# Tuning a minibinder against the bacterial Pathogenicity locus protein

The target was the bacterial protein called Pathogenicity locus, or possibly one domain of it.

Target sequence: MSDFKKIPYVGEATEADLLALGYEDIASLKGADPDEMYERTRALGRGSDRCILYVYRMVCYYANTPHPDKAKLKWWIWKD

Starting 70-residue minibinder: QSLRERARRLAAEFPGVSRRMLVASGRAVLAEFREEHGESVEEAARRGRLSSDERAEYEFAVLAIALADQ

A model of the two together, with the target as the first chain:
Amino acid sequence: MSDFKKIPYVGEATEADLLALGYEDIASLKGADPDEMYERTRALGRGSDRCILYVYRMVCYYANTPHPDKAKLKWWIWKD
Amino acid sequence: QSLRERARRLAAEFPGVSRRMLVASGRAVLAEFREEHGESVEEAARRGRLSSDERAEYEFAVLAIALADQ
Repeated sequence: MSDFKKIPYVGEATEADLLALGYEDIASLKGADPDEMYERTRALGRGSDRCILYVYRMVCYYANTPHPDKAKLKWWIWKD
Repeated sequence: QSLRERARRLAAEFPGVSRRMLVASGRAVLAEFREEHGESVEEAARRGRLSSDERAEYEFAVLAIALADQ
């Protein structure tokens, strides 16, 4: 079982998307590129809703930040 | 501006995001606040107990949920 659901707004669907991209846990997201991840999710036919991209930006922030700002753990603030 | 009009403006800030996702997220904000604080965000707002971040989140939630009525 992965640890992705520790991150706010990450549920079963996002966890499955991250596993499908080959990420096994939060640590494996370090250095990942959310735009590249989103394009791969689209290429796999798993969806194109842009909230997927915004969630990916948020989870990459979480993975790269030892003490993440709770106010930044809301996927909608990561919009363009 | 009406609530409906403000909700439509919120949706316009999220091109390519489903209305369903926005509504669900807004509802999650309200539920989480009640769970964490033991009172509604509306009650907390009336009593002046919201931080600026919490107020912004409440504003998002109110507008996002209003999309469900359109």

Every structure and binding outcome below was computed, and none was measured in an experiment.

## 1. Met21→Ala

Met21, in the binder's second helix, lay against target Cys51 and Trp75. Evaluating Met21→Ala suggested poorer predicted binding, so the starting design remained the parent, the best design so far on which each new one was built.

Alanine still reached Cys51 but lost Trp75. It probably gave up hydrophobic contact while offering nothing in its place, and a new contact between binder Ala28 and target Tyr9 did not compensate.

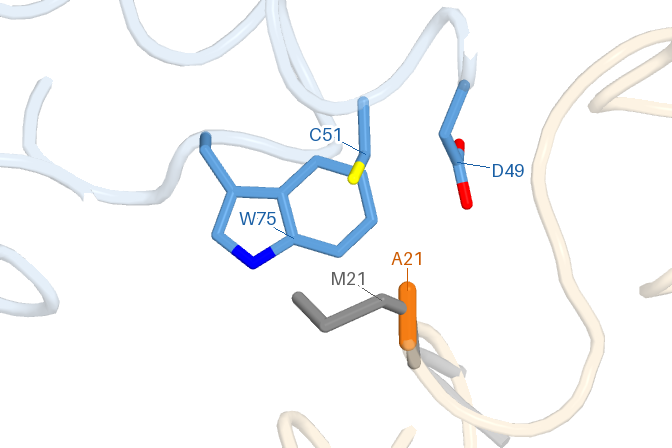
Met21→Ala, with the old side chain in gray, the new one in orange, and target Asp49, Cys51 and Trp75 in blue. Dashes in these pictures mark polar contacts in a single prediction; the text goes by what most predictions agree on, which may be fewer bonds.

## 2. Ser25→Gln

One turn along helix 2, binder Ser25 hydrogen-bonded to target Trp75 and nestled against both Trp75 and Trp76. With Ser25→Gln in the binder, the complex was predicted to be less stable, and serine stayed.

Glutamine kept those interactions and added target Tyr9, but binder Val17 lost touch with Trp75. The longer side chain may have nudged the neighboring loop out of its preferred fit.

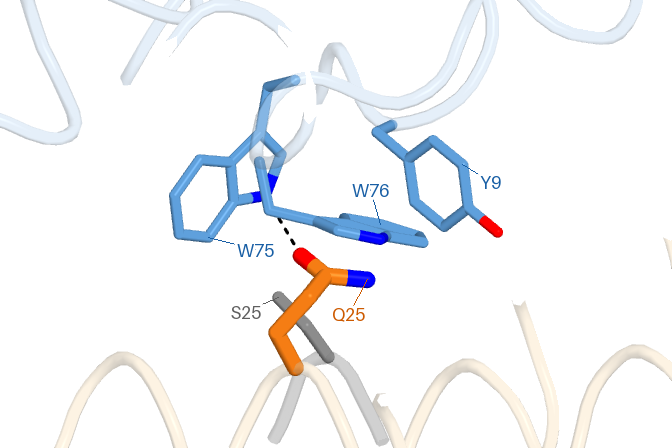
Ser25→Gln beside target Tyr9, Trp75 and Trp76.

## 3. Val29→Leu

Binder Val29, also in helix 2, rested on target Trp76. The variant assessed here was Val29→Leu, and its modelled binding was weaker than the parent's, so it was dropped.

Leucine met the same tryptophan and found no new partner. The contacts alone did not explain the decline, though the space may have been tight for a larger side chain.

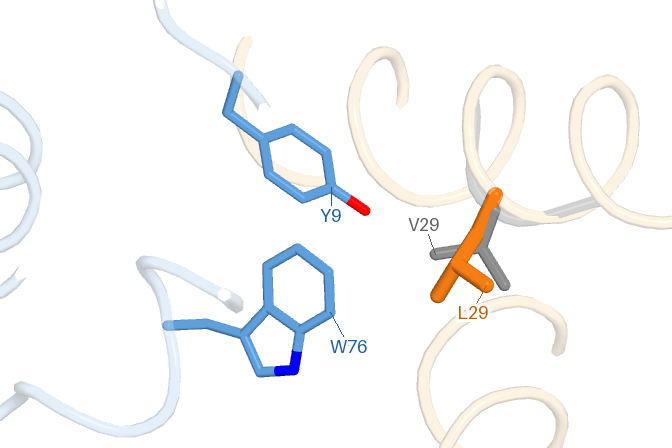
Val29→Leu with target Tyr9 and Trp76.

## 4. Ser25→Trp

This substitution put the largest side chain in place of binder Ser25, the hydrogen-bond partner of target Trp75. The binder with Ser25→Trp was predicted to underperform the parent by a wide margin and was discarded.

It could not be placed reliably on the target, so its contacts were unknown. Together with the glutamine result, this suggested that there was little spare room between position 25 and the target's tryptophans.

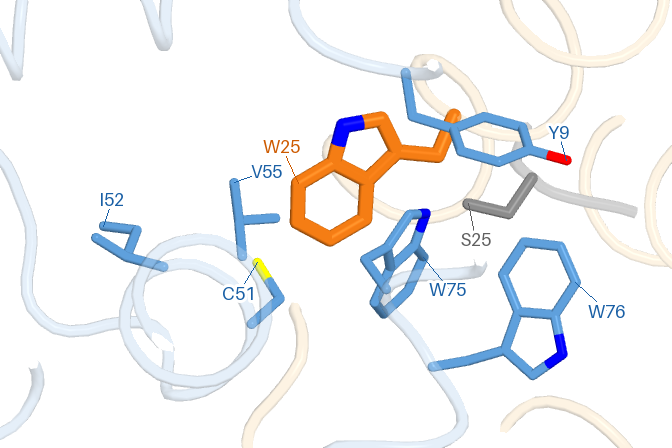
Ser25→Trp among target residues including Tyr9, Cys51, Trp75 and Trp76.

## 5. Ala28→Glu

Ala28, in binder helix 2, only grazed target Tyr9. Given Ala28→Glu, predicted binding rose, and this design became the parent.

Glutamate made fuller contact with Tyr9, while the salt bridge between binder Glu13 and target Lys79 disappeared. Glu28 formed no salt bridge of its own, so the benefit probably came from reach: glutamate has methylene groups that can lie against an aromatic ring while its charged tip stays in water.

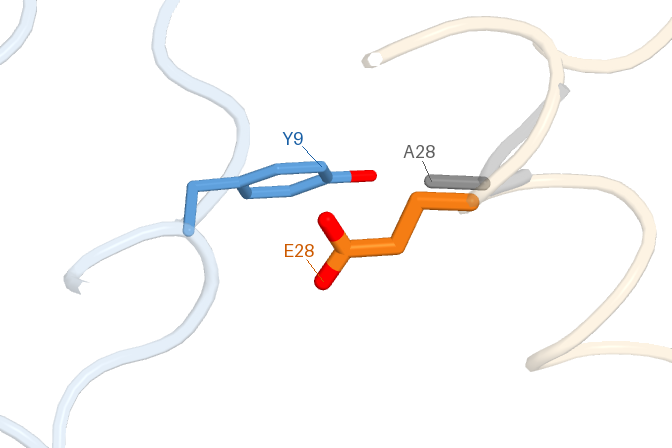
Ala28→Glu next to target Tyr9.

## 6. Glu32→Met

Another turn along the same helix, binder Glu32 had no consistent partner on the target. Introducing Glu32→Met gave an improvement in computed binding, and it was carried forward alongside Glu28.

Methionine settled against target Tyr9. Its flexible, sulfur-containing side chain suits aromatic rings, and it likely extended the nonpolar interface to a spot where glutamate had contributed little.

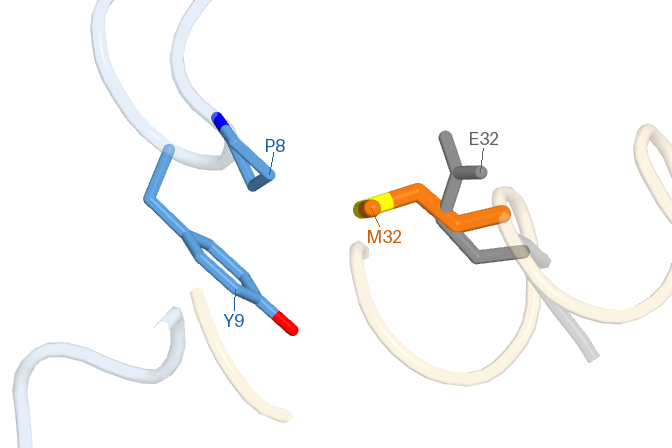
Glu32→Met with target Pro8 and Tyr9.

## 7. Phe60→Leu

From binder helix 4, Phe60 leaned on target Trp76. Evaluating Phe60→Leu pointed to much poorer predicted binding, so phenylalanine was retained.

Leucine made no lasting contact with the target. Binder Val17 also lost target Trp75, and binder Asp53 lost a salt bridge to target Lys74, although binder Phe14 gained contact with Trp75. Hydrophobicity alone seemed insufficient at position 60, where reaching Trp76 probably took a broad aromatic ring.

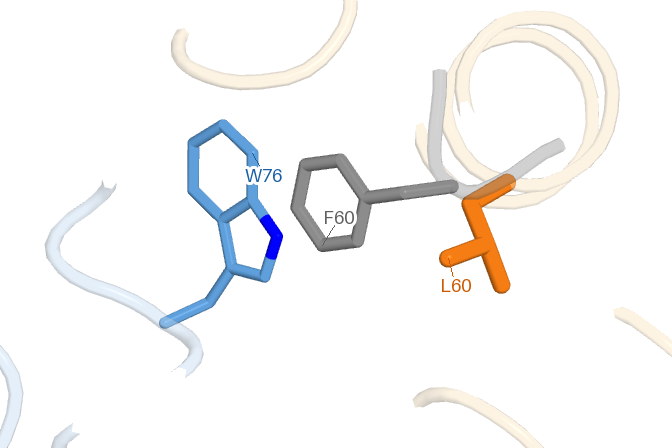
Phe60→Leu beside target Trp76.

## 8. Arg46→Ala

Arg46 sat in binder helix 3 without any persistent target contact. Once the binder acquired Arg46→Ala, the complex was expected to be about as stable as before, and the parent was unchanged.

Alanine did not engage the target either. The position was presumably too far from the interface for its size or charge to matter.

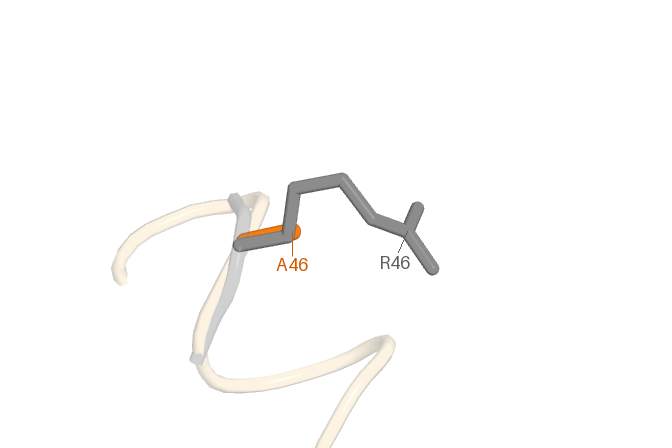
Arg46→Ala, with no target residue near enough to be drawn.

## 9. Val29→Ala

This design shortened binder Val29, the helix 2 residue resting on target Trp76. For the Val29→Ala variant, modelled binding was stronger than the parent's, and it became the new parent.

Alanine only brushed target Tyr9 and Trp76, but its surroundings changed. Binder Phe14 gained contact with target Trp75, and binder Asp53 made a backbone hydrogen bond with target Lys74. Binder Glu57 exchanged its salt bridge with Lys74 for a hydrogen bond to Tyr9. Since leucine had hurt here, a plausible reading was that less bulk let the whole binder seat better.

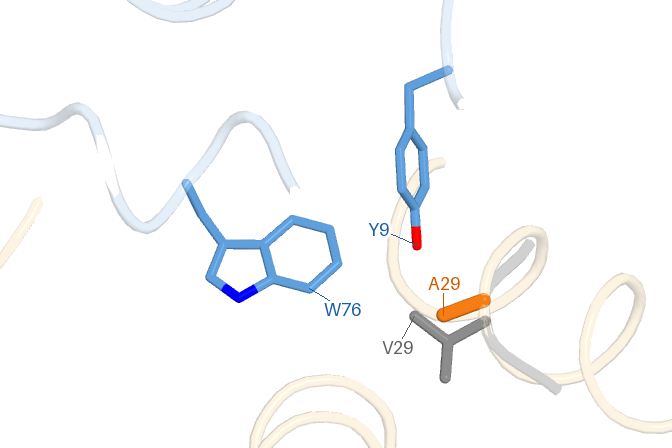
Val29→Ala with target Tyr9 and Trp76.

## 10. Met21→Ser + Phe60→Trp

In this parent, binder Met21 touched only target Cys51, and binder Phe60 lay against target Trp76. The binder with Met21→Ser + Phe60→Trp was predicted to outbind the parent, and both substitutions were carried forward.

Ser21 kept Cys51 and added a hydrogen bond to target Asp49, which an alanine side chain could not have supplied. Trp60 spanned target Trp75 and Trp76. Meanwhile, binder Val17 lost Trp75 and binder Asp53 lost its backbone hydrogen bond to target Lys74. Either the hydroxyl or the larger ring could have outweighed those losses, and this design alone could not separate them.

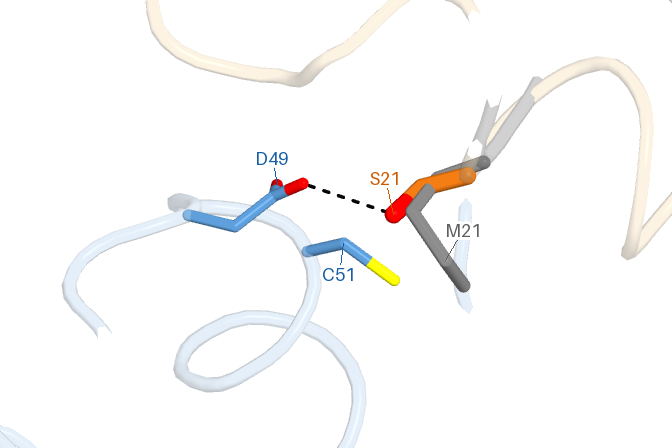
Met21→Ser beside target Asp49 and Cys51.

## 11. Val17→Met + Trp60→His

Val17, in the loop after binder helix 1, was tucked against target Arg50, Cys51 and Tyr54, while binder Trp60 covered target Trp75 and Trp76. Given Val17→Met + Trp60→His, predicted binding dropped sharply, and neither was kept.

No trustworthy arrangement of the complex emerged. Methionine may have been too long for valine's niche, or histidine too small and polar for the tryptophan pair, but the loss could not be assigned to either one.

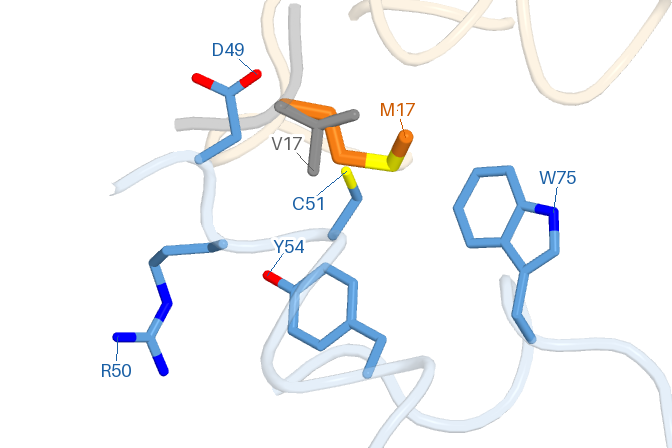
Val17→Met among target Asp49, Arg50, Cys51, Tyr54 and Trp75.

## 12. Ala7→Ser + Trp60→Phe

Ala7, in binder helix 1, had no regular contact with the target, whereas binder Trp60 touched target Trp75 and Trp76. Introducing Ala7→Ser + Trp60→Phe produced no real shift in computed binding, so the parent stood.

Ser7 stayed out of the interface, and Phe60 contacted Trp76 alone. Target Trp75 regained binder Val17 and lost binder Phe14. Phenylalanine appeared adequate at position 60, although opposing effects of the two substitutions could not be excluded.

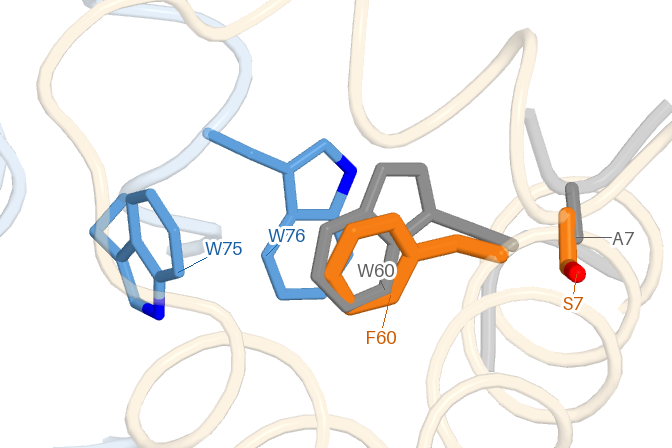
The Ala7→Ser + Trp60→Phe design, with target Trp75 and Trp76.

## 13. Phe14→Glu

The binder's loop residue Phe14 sat against target Trp75, Trp76 and Lys79. Evaluating Phe14→Glu suggested far poorer predicted binding, and the design was set aside.

The model gave no dependable binding position from which to read contacts. Glutamate might in principle pair with Lys79, but replacing a ring with a charge beside two tryptophans probably sacrificed key packing and added the cost of stripping water from a carboxylate.

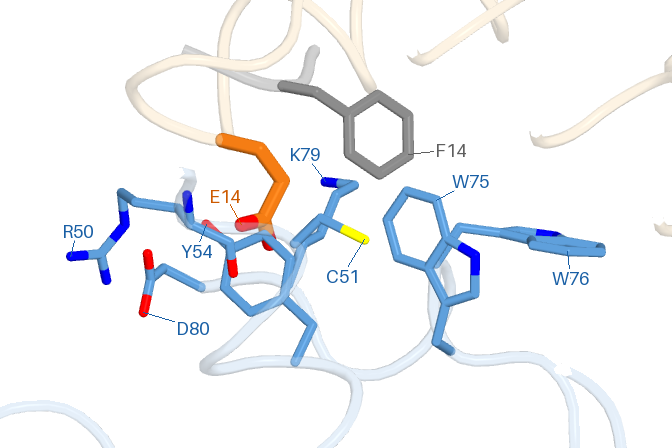
Phe14→Glu laid onto the parent's pose, with target residues including Trp75, Trp76 and Lys79.

## 14. Trp60→Phe

Here binder Trp60, which bridged target Trp75 and Trp76, was changed on its own. With Trp60→Phe, the complex was predicted to be about as stable as before, and the parent kept tryptophan.

Phenylalanine held Trp76 and released Trp75, which binder Val17 picked up, perhaps in compensation. This design also amounted to design 9 plus Met21→Ser alone. Because it matched the parent, the gain in design 10 most likely came from Ser21, plausibly through its hydrogen bond to target Asp49.

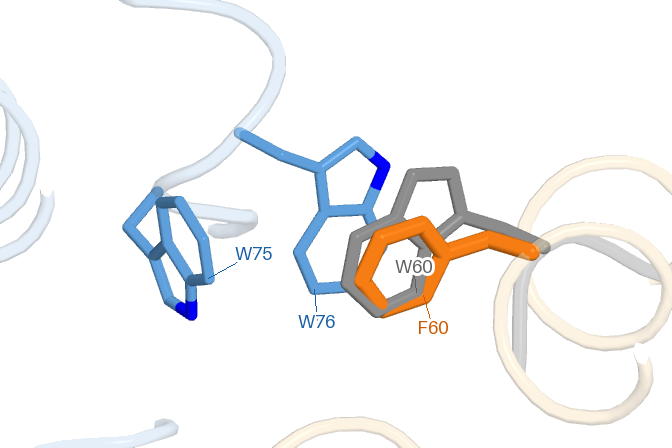
Trp60→Phe beside target Trp75 and Trp76.

## 15. Glu13→Ala

Glu13, in binder helix 1, by now made only glancing contact with target Lys79. The Glu13→Ala variant had modelled binding on par with the parent's and was not adopted.

Ala13 made a backbone hydrogen bond to Lys79, which required no acidic side chain. The glutamate seemed dispensable, consistent with design 5 improving despite losing its salt bridge.

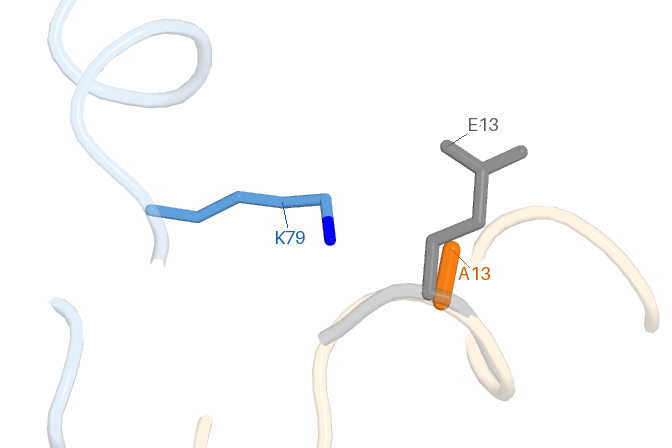
Glu13→Ala next to target Lys79.

## 16. Ala56→Ser

Ala56, in binder helix 4, had no stable contact with the target. The binder with Ala56→Ser roughly matched the parent in predicted binding, so alanine stayed.

The added hydroxyl found no lasting partner on the target, which probably explained the lack of effect.

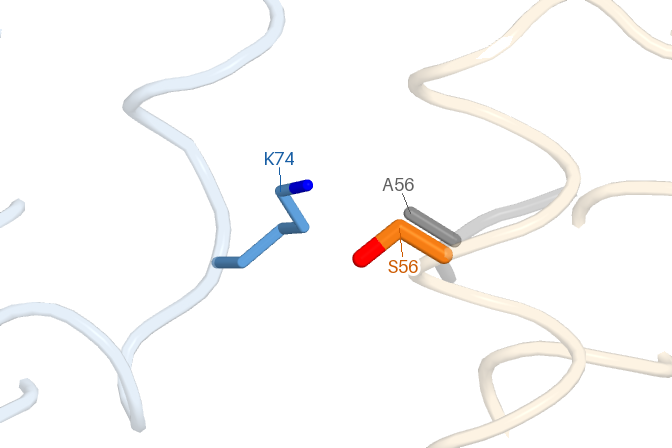
Ala56→Ser with target Lys74.

## The best design and what this target favors

Design 10 was the best overall, carrying Met21→Ser + Ala28→Glu + Val29→Ala + Glu32→Met + Phe60→Trp. Its predicted binding was far better than the starting design's, and its interface was modelled with confidence.

Final sequence: QSLRERARRLAAEFPGVSRRSLVASGREALAMFREEHGESVEEAARRGRLSSDERAEYEWAVLAIALADQ

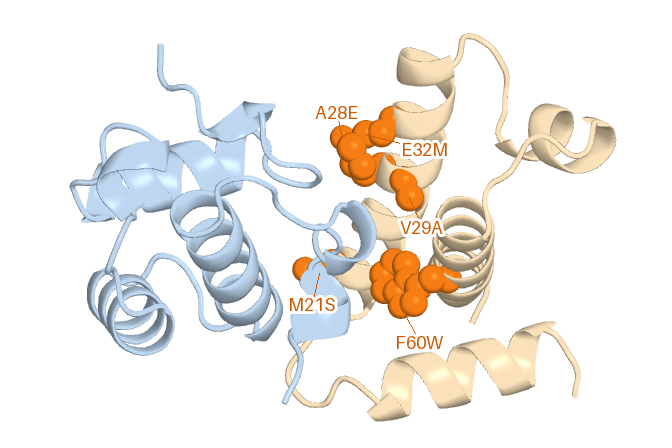
The whole final complex, with the target in pale blue, the binder in pale orange, and side chains that differ from the start as orange spheres.

The predictions favored a binder that surrounded target Trp75 and Trp76 with nonpolar side chains: Phe14, Leu22, and either phenylalanine or tryptophan at position 60. Along target Asp49 to Tyr54, binder Val17 supplied packing, Gly16 made a backbone-to-backbone hydrogen bond with target Arg50, and Ser18 and Ser21 hydrogen-bonded to Asp49. A small hydroxyl-bearing residue thus appeared to suit position 21.

On binder helix 2, the predictions preferred small side chains near the tryptophans, with Ser25 hydrogen-bonding to Trp75 and alanine at 29. Longer ones paid off at Glu28 and Met32, which covered target Tyr9, the methionine also reaching target Pro8. Binder Glu57 hydrogen-bonded to Tyr9, and binder Glu36 and Asp53 formed salt bridges with target Lys70 and Lys74 respectively, though none of these three was tested by substitution.

The substitutions tried at binder positions 7, 13, 46 and 56 made little predicted difference. The ones to avoid, by these predictions, were extra bulk at 25 or 29, alanine at 21, leucine in place of the ring at 60, and a negative charge in place of Phe14.